The target is a formate dehydrogenase from an unclassified member of the Porticoccaceae, and the sequence used here may be just one domain of it.

Target sequence: MSESKLQRLVDMINQIALNMSANGGEQMVADQVAQHLEKFWAPPMKALITQQPLGVDIGLTPIAQIAVQSLLKIQQAKLD

The binder is an antibody Fv with a heavy and a light chain.

Starting design: VH: QVQLQESGPGLVAPSQSLSITCTVSGFSLTSYAVNWVRQPPGKGLEWLGMITWDGDTMYNSALKSRLSISKDNSKSQVFLKMNSLHTDDTARYYCARQPIDEFDYWGQGTTLTVSS VL: DIVLTQSPASLSASVGETVTITCRASGNLINIIAWYQQKQGKSPQLLVYYADELADGVPSRFSGSGSGTQYSLKINSLQPDDFGSYYCQHHFLGLTTFGGGTKLEIK

The predicted pose of the binder on its target:
Amino acid sequence: MSESKLQRLVDMINQIALNMSANGGEQMVADQVAQHLEKFWAPPMKALITQQPLGVDIGLTPIAQIAVQSLLKIQQAKLD
Amino acid sequence: QVQLQESGPGLVAPSQSLSITCTVSGFSLTSYAVNWVRQPPGKGLEWLGMITWDGDTMYNSALKSRLSISKDNSKSQVFLKMNSLHTDDTARYYCARQPIDEFDYWGQGTTLTVSS
Amino acid sequence: DIVLTQSPASLSASVGETVTITCRASGNLINIIAWYQQKQGKSPQLLVYYADELADGVPSRFSGSGSGTQYSLKINSLQPDDFGSYYCQHHFLGLTTFGGGTKLEIK
């Protein structure tokens, strides 16, 4: 189900970001997470995360939110 | 439903080149990455490389100089080419779909024998 | 490059027993690890991804666990159909590696 799939993806992003927090600064970790997601995750999977309505809290931790913001910047730069 | 099927030459002489085709159905190559994996007889799995949904490629560093992966999205085909074959390249060759970081669907594989 | 070391390389167990297969990594996998079952003469099949998420249709007697550099696949109440080889796999930034495999013989 799409609700269950969204929750699993959010949990995965939160855990990836948490587990990488020891690798360096928060922004560097967030950028590494975003690179991975953009390049290697299927577009339908990323869209579940990036196309949520404004103001909806899907449960991303603060560092994971930074990672999704970095992902959106990467995607926007490819459109430019 | 989702299927992947490999086809190749079966038997090739050393120093020749290999070309294997992975034909997919039930999903678009513009939406999923595809990976190539081989397995020598009686041995484990060895990752060869991948092609992303948007067409970028990555390769096993030990084999990179001999490998080329490409695709034709409109024909739903992914291609593996390998040059300068050795008898060590004898294996079953698989293609597999990657939705996240794991490989959720695999083809049946096709056997390549490299023999004089 | 990440190296995955599986242990044991082979094991035998009886139907109804519980077994654990381990995968050790040369670096932090950040839970990006999958487990595959390969029966003799067949293609690998996904069992577990992201360390502990069961793939669709996989019986709940399979479970994954671990963090950092050490991960495990546990099979409760072994069935005759569980024999075969098991592989762990990691992917990050386009690079994939497999463990060496574990052959499970049921006897």

The site is mostly helical. One stretch includes R8, M12, I16 and M20, and another runs from H36 through K39 and F40, over a short loop at W41 and A42, to M45. Numbering is sequential along each chain and follows no antibody scheme. Binder residues are marked heavy or light, and unmarked residues belong to the target.

All structures and effects on binding here are a prediction model's presumably reasonable guesses, not measurements. Each candidate is made from the best design so far, called the template, and compared with it.

## Candidate 1: light 92

Swapping F to G at light position 92 is predicted to leave a weaker binder. The phenylalanine, in CDR-L3, rests against M20 and H36, whereas glycine has no side chain and keeps no lasting contact. Some heavy chain polar bonds to K39 and W41 also disappear, so the ring may help seat the whole Fv. The starting design remains the template.

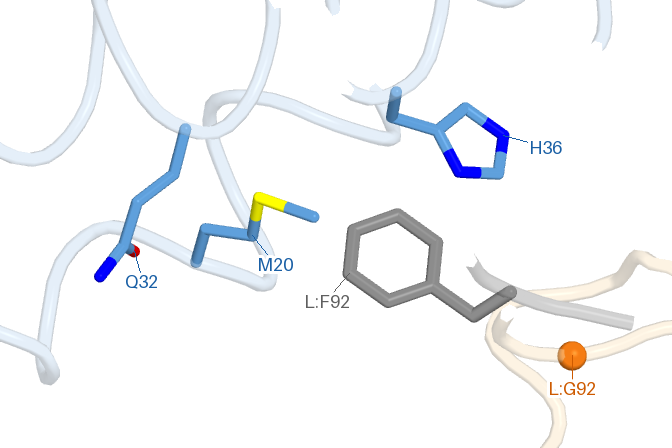
F to G at light position 92, with the old side chain in gray, the new residue in orange, and target M20, Q32 and H36 in blue. In every panel, a dashed line is a polar contact in that particular model; the discussion ignores those that don't recur across predictions.

## Candidate 2: heavy 32

The mutation Y to A at heavy position 32 seems to hurt predicted binding badly. This CDR-H1 tyrosine lies against A42 in the target's loop. With alanine, the complex cannot be placed with confidence, so there are no new contacts to explain the loss. The tyrosine stays.

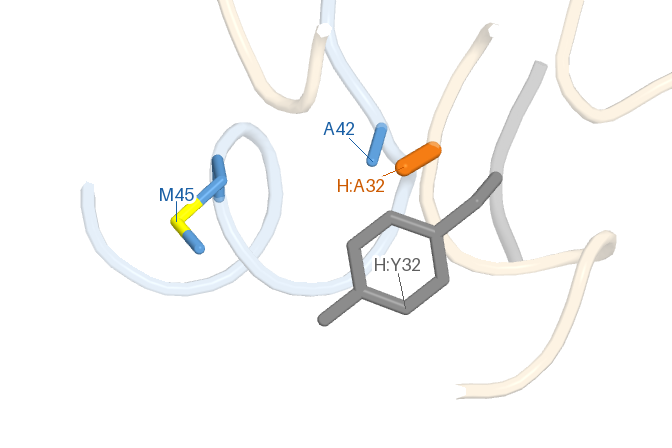
Y to A at heavy position 32, with target A42 and M45.

## Candidate 3: heavy 101

Changing D to H at heavy position 101 probably improves binding, as modelled. The aspartate, in CDR-H3, hydrogen bonds to H36 and W41. Histidine keeps those bonds and also lays its ring against W41, which suggests that a polar ring suits these aromatic neighbours better than a carboxylate. Contacts shift elsewhere too: heavy T52 reaches K39, while heavy W53 loses its bond to the K39 backbone. This candidate becomes the template.

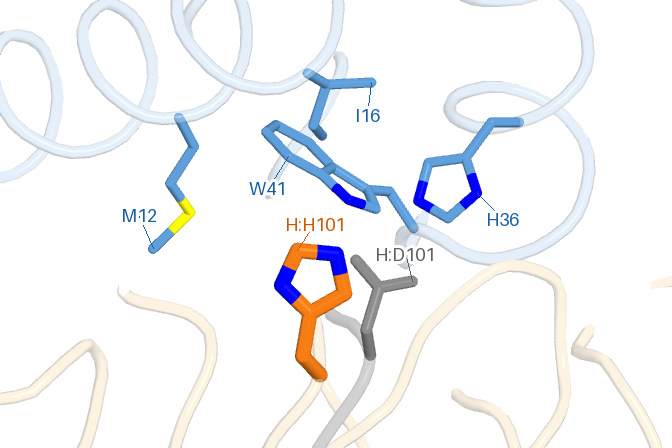
D to H at heavy position 101, with target M12, I16, H36 and W41.

## Candidate 4: heavy 56

By prediction, D to T at heavy position 56 leaves the Fv binding far less tightly. The CDR-H2 aspartate lies along K39 and forms a salt bridge with it, while neutral threonine only grazes the lysine. Heavy W53 picks up contacts, but these apparently cannot replace the charge pair. The template is unchanged.

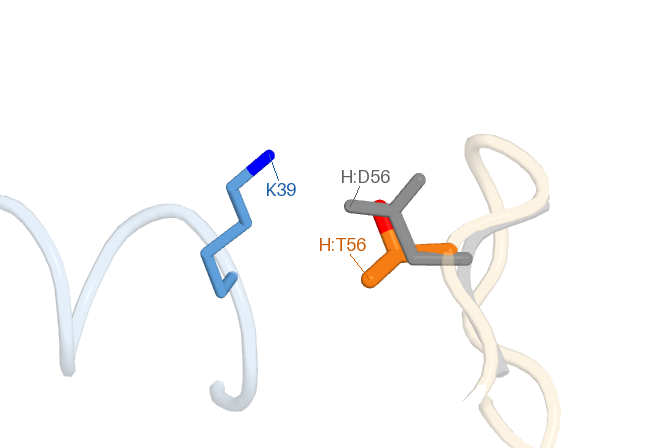
D to T at heavy position 56, with target K39.

## Candidate 5: light 30 and 91

Swapping I to N at light position 30 and H to S at light position 91 is expected to give a much weaker binder. In CDR-L1, isoleucine spans Q15, I16 and N19, whereas asparagine engages only N19, though with hydrogen bonds. In CDR-L3, serine gives up the histidine's contact with F40. Heavy M50 also leaves F40, and heavy D54 loses its salt bridge to K78. Lost nonpolar packing is a plausible cause, but neither mutation can be blamed alone. Both are dropped.

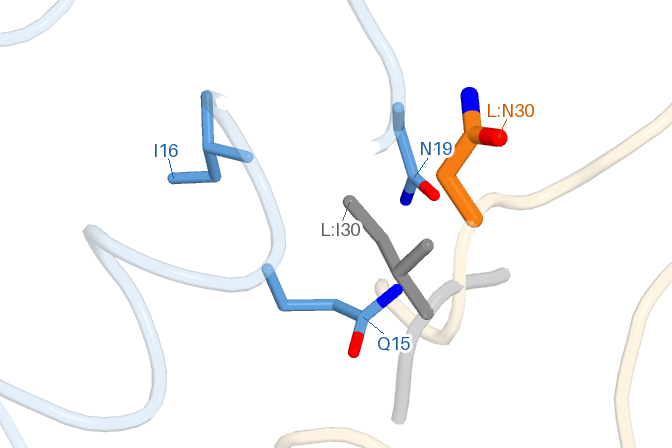
I to N at light position 30, with target Q15, I16 and N19.

## Candidate 6: heavy 98

Q to I at heavy position 98 seems to hurt computed binding. The CDR-H3 glutamine only brushes F40, and isoleucine finds no stable partner. Heavy M50 and heavy T52 both come away from F40, so the branched, nonpolar side chain may act indirectly by disturbing the fit around that ring. The glutamine is retained.

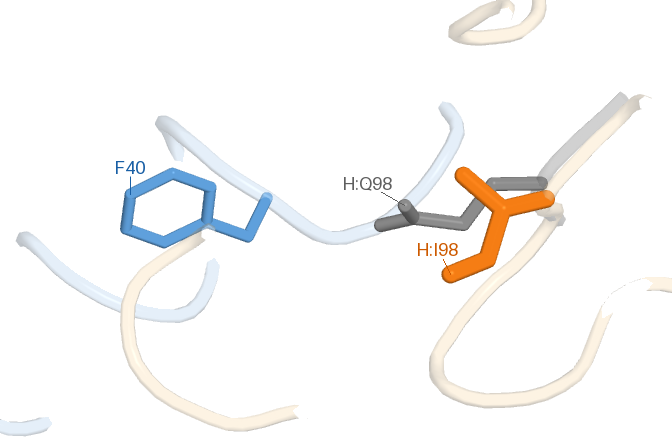
Q to I at heavy position 98, with target F40.

## Candidate 7: heavy 52

Changing T to Q at heavy position 52 probably impairs binding, and the predicted loss is large. Threonine, in CDR-H2, fits against K39 and F40. The longer glutamine trades this for a hydrogen bond to the K39 backbone. Heavy W53 rearranges, heavy Y32 leaves A42 and heavy M50 leaves F40, suggesting that the spot needs a compact residue. The template stands.

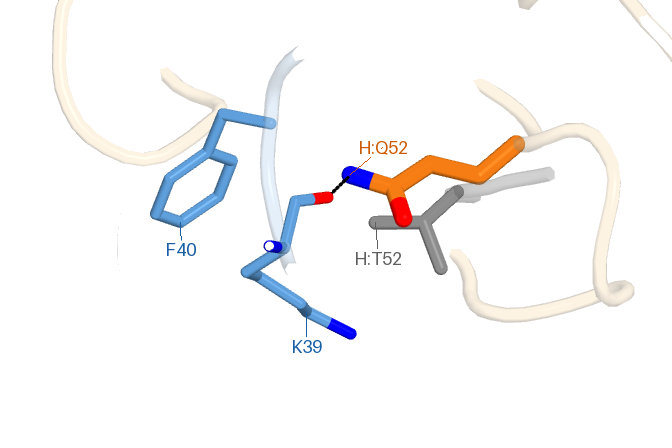
T to Q at heavy position 52, with target K39 and F40.

## Candidate 8: heavy 53 and 101

In the prediction, W to V at heavy position 53 with H to F at heavy position 101 leaves the Fv binding far less tightly. In the template, the CDR-H2 tryptophan covers P43 and hydrogen bonds to the E38 backbone, while the histidine bonds to H36 and W41. Neither new side chain can make such bonds, which may matter, but no reliable arrangement of the complex emerges to show it. Neither mutation is kept.

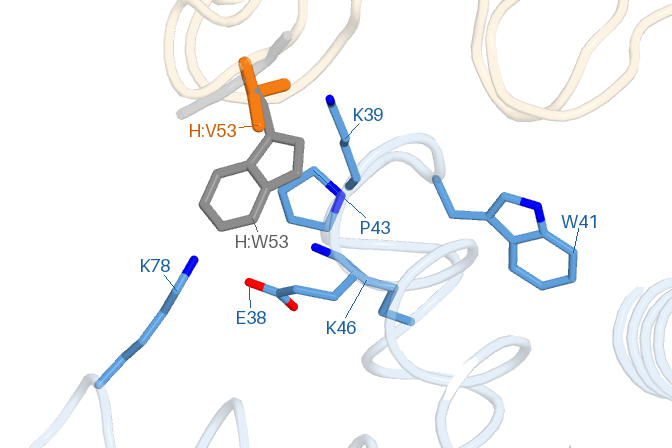
W to V at heavy position 53, with target E38, K39, W41, P43, K46 and K78.

## Candidate 9: light 92

Swapping F to Y at light position 92 is predicted to leave about as good a binder. Phenylalanine now contacts I16, M20 and H36, while tyrosine merely skims N19. The contacts do not explain why this costs so little, although the comparison with glycine hints that aromatic bulk is useful. The template keeps phenylalanine.

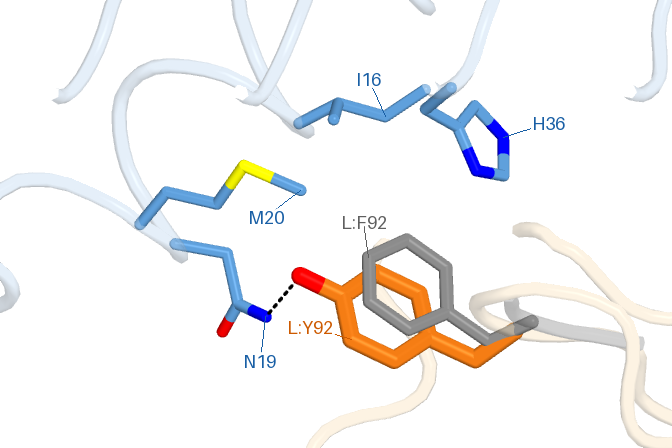
F to Y at light position 92, with target I16, N19, M20 and H36.

## Candidate 10: light 30

I to W at light position 30 appears to hurt modelled binding. Tryptophan keeps the isoleucine's contacts with Q15 and N19 but misses I16. Light I32 also loses I16, and light Y50 and light D52 let go of R8. The large ring may push the light chain out of its fit along this helix, and it is not carried forward.

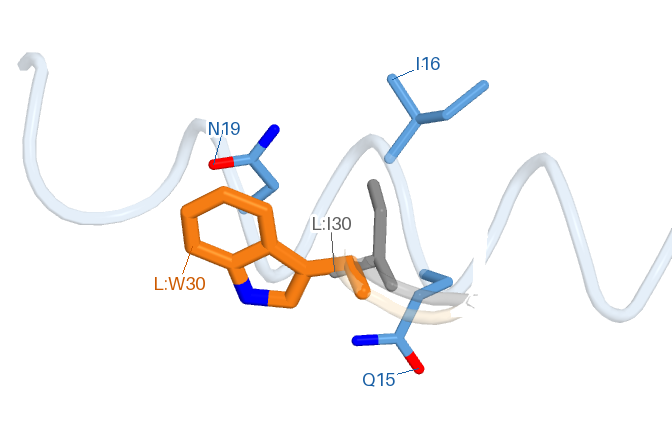
I to W at light position 30, with target Q15, I16 and N19.

## Candidate 11: heavy 100 and light 52

Together, I to V at heavy position 100 and D to T at light position 52 probably improve binding, as computed. In CDR-H3, valine keeps the isoleucine's hydrophobic contacts with M12, W41 and M45 but falls short of L9. In CDR-L2, threonine loses the aspartate's salt bridge to R8 and makes no persistent contact. These losses do not explain the gain, and the credit cannot be divided. Both mutations enter the template.

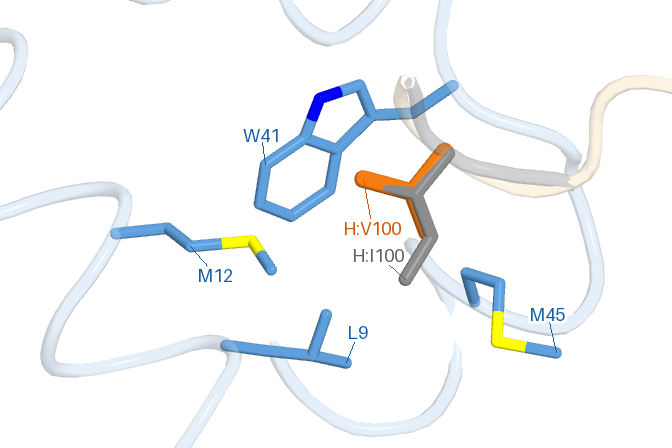
I to V at heavy position 100, with target L9, M12, W41 and M45.

## Candidate 12: heavy 53 and 99

As modelled, W to V at heavy position 53 with P to Y at heavy position 99 leaves the Fv binding less tightly. Valine loses the tryptophan's hold on P43 and the E38 backbone, hardly reaching E38 and K39. In CDR-H3, tyrosine preserves the proline's backbone hydrogen bond with A42 and adds packing against A42 and M45. Heavy D54 ends up near the like-charged E38. Repulsion and the missing tryptophan may outweigh the new packing, though neither mutation is tested alone. Both are discarded.

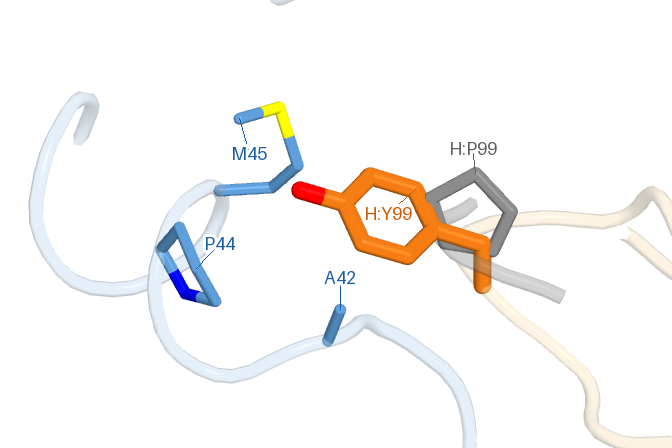
P to Y at heavy position 99, with target A42, P44 and M45.

## Candidate 13: heavy 100

Swapping V to M at heavy position 100 is expected to leave a weaker binder. Methionine reaches L9 as well as the valine's partners M12, W41 and M45, while heavy S31 slips off P44. A long, flexible side chain may cost more to hold still, or may crowd this patch. Valine stays.

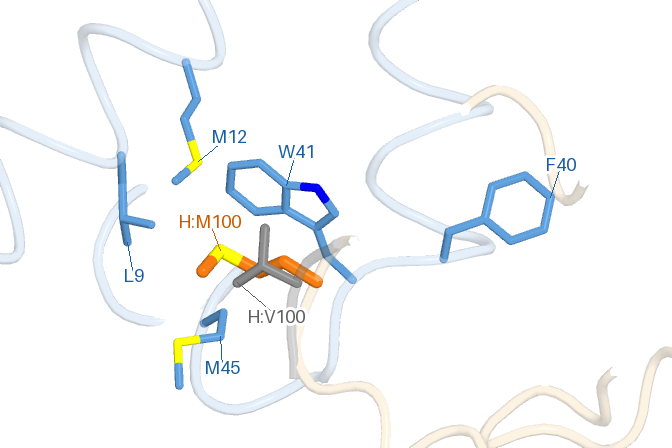
V to M at heavy position 100, with target L9, M12, F40, W41 and M45.

## Candidate 14: light 49

Y to W at light position 49 seems to help predicted binding. This framework tyrosine touches R8 and hydrogen bonds to it. Tryptophan gives up the bond but spreads over K5, R8 and M12, and heavy V100 now reaches L9. The broader ring plausibly suits the methionine and the long carbon stems of lysine and arginine. This candidate becomes the template.

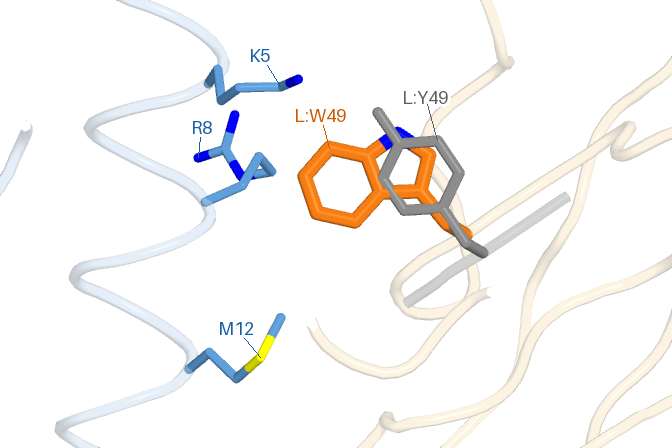
Y to W at light position 49, with target K5, R8 and M12.

## Candidate 15: heavy 56 and light 53

Combining D to I at heavy position 56 with E to N at light position 53 probably impairs binding, by a wide predicted margin. Isoleucine still touches K39, and the CDR-L2 asparagine still touches R8 and hydrogen bonds to it, but each loses the salt bridge its acidic predecessor made. Heavy W53 also loses its bond to the E38 backbone. Lost charge pairing would fit the earlier result with threonine at heavy 56, though each mutation's share is unknown. The template keeps both acids.

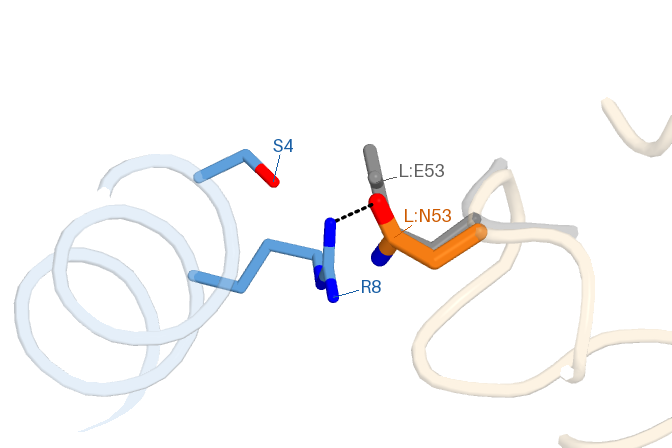
E to N at light position 53, with target S4 and R8.

## Candidate 16: heavy 100 and light 52

By prediction, V to M at heavy position 100 with T to D at light position 52 leaves the Fv binding less tightly. Methionine meets the same residues as valine, and aspartate restores the salt bridge to R8 that threonine lacks. However, light W49 comes off R8 and M12, and heavy H101 touches H36 without bonding to it. The result agrees with that for methionine alone, leaving the aspartate's part uncertain. Neither mutation is adopted.

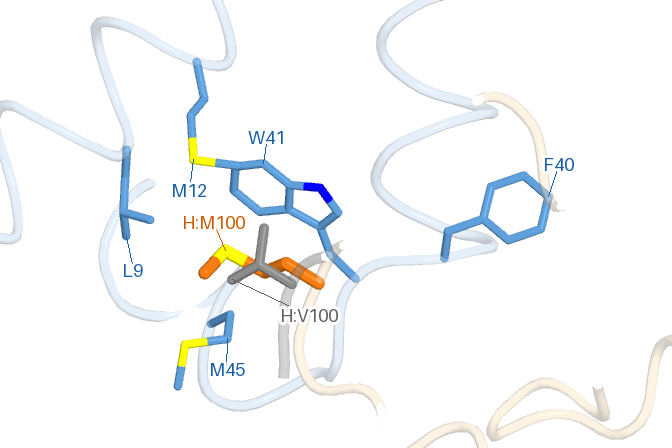
V to M at heavy position 100, with target L9, M12, F40, W41 and M45.

## What the target wants

The best design is candidate 14, predicted to bind far better than the start, with a confidently modelled interface. It carries I to V at heavy position 100, D to H at heavy position 101, Y to W at light position 49 and D to T at light position 52.

Final design: VH: QVQLQESGPGLVAPSQSLSITCTVSGFSLTSYAVNWVRQPPGKGLEWLGMITWDGDTMYNSALKSRLSISKDNSKSQVFLKMNSLHTDDTARYYCARQPVHEFDYWGQGTTLTVSS VL: DIVLTQSPASLSASVGETVTITCRASGNLINIIAWYQQKQGKSPQLLVWYATELADGVPSRFSGSGSGTQYSLKINSLQPDDFGSYYCQHHFLGLTTFGGGTKLEIK

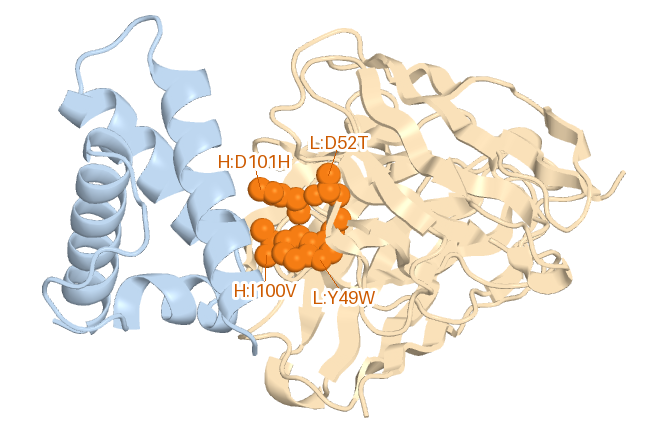
The whole final complex, with the target in pale blue, the binder in pale orange and the side chains that differ from the start as orange spheres.

The predictions favor a compact, branched hydrophobic residue at heavy 100 against L9, M12, W41 and M45, beside a ring at heavy 101 that can hydrogen bond to H36 and W41. Around this centre they favor aromatic side chains: tryptophan at light 49 over K5, R8 and M12, tyrosine at heavy 32 by A42, and phenylalanine or tyrosine at light 92. Tryptophan at heavy 53 also looks useful, though it is only ever replaced alongside another mutation.

They also favor an acid at heavy 56 facing K39 and, less certainly, one at light 53 facing R8. Threonine at heavy 52 and glutamine at heavy 98 appear to preserve the fit around F40, as isoleucine at light 30 does at I16. The changes they disfavor are stripping away interface rings, removing the charge opposite K39, and putting longer or bulkier side chains at heavy 52, heavy 100 or light 30, even where that adds a contact or a hydrogen bond.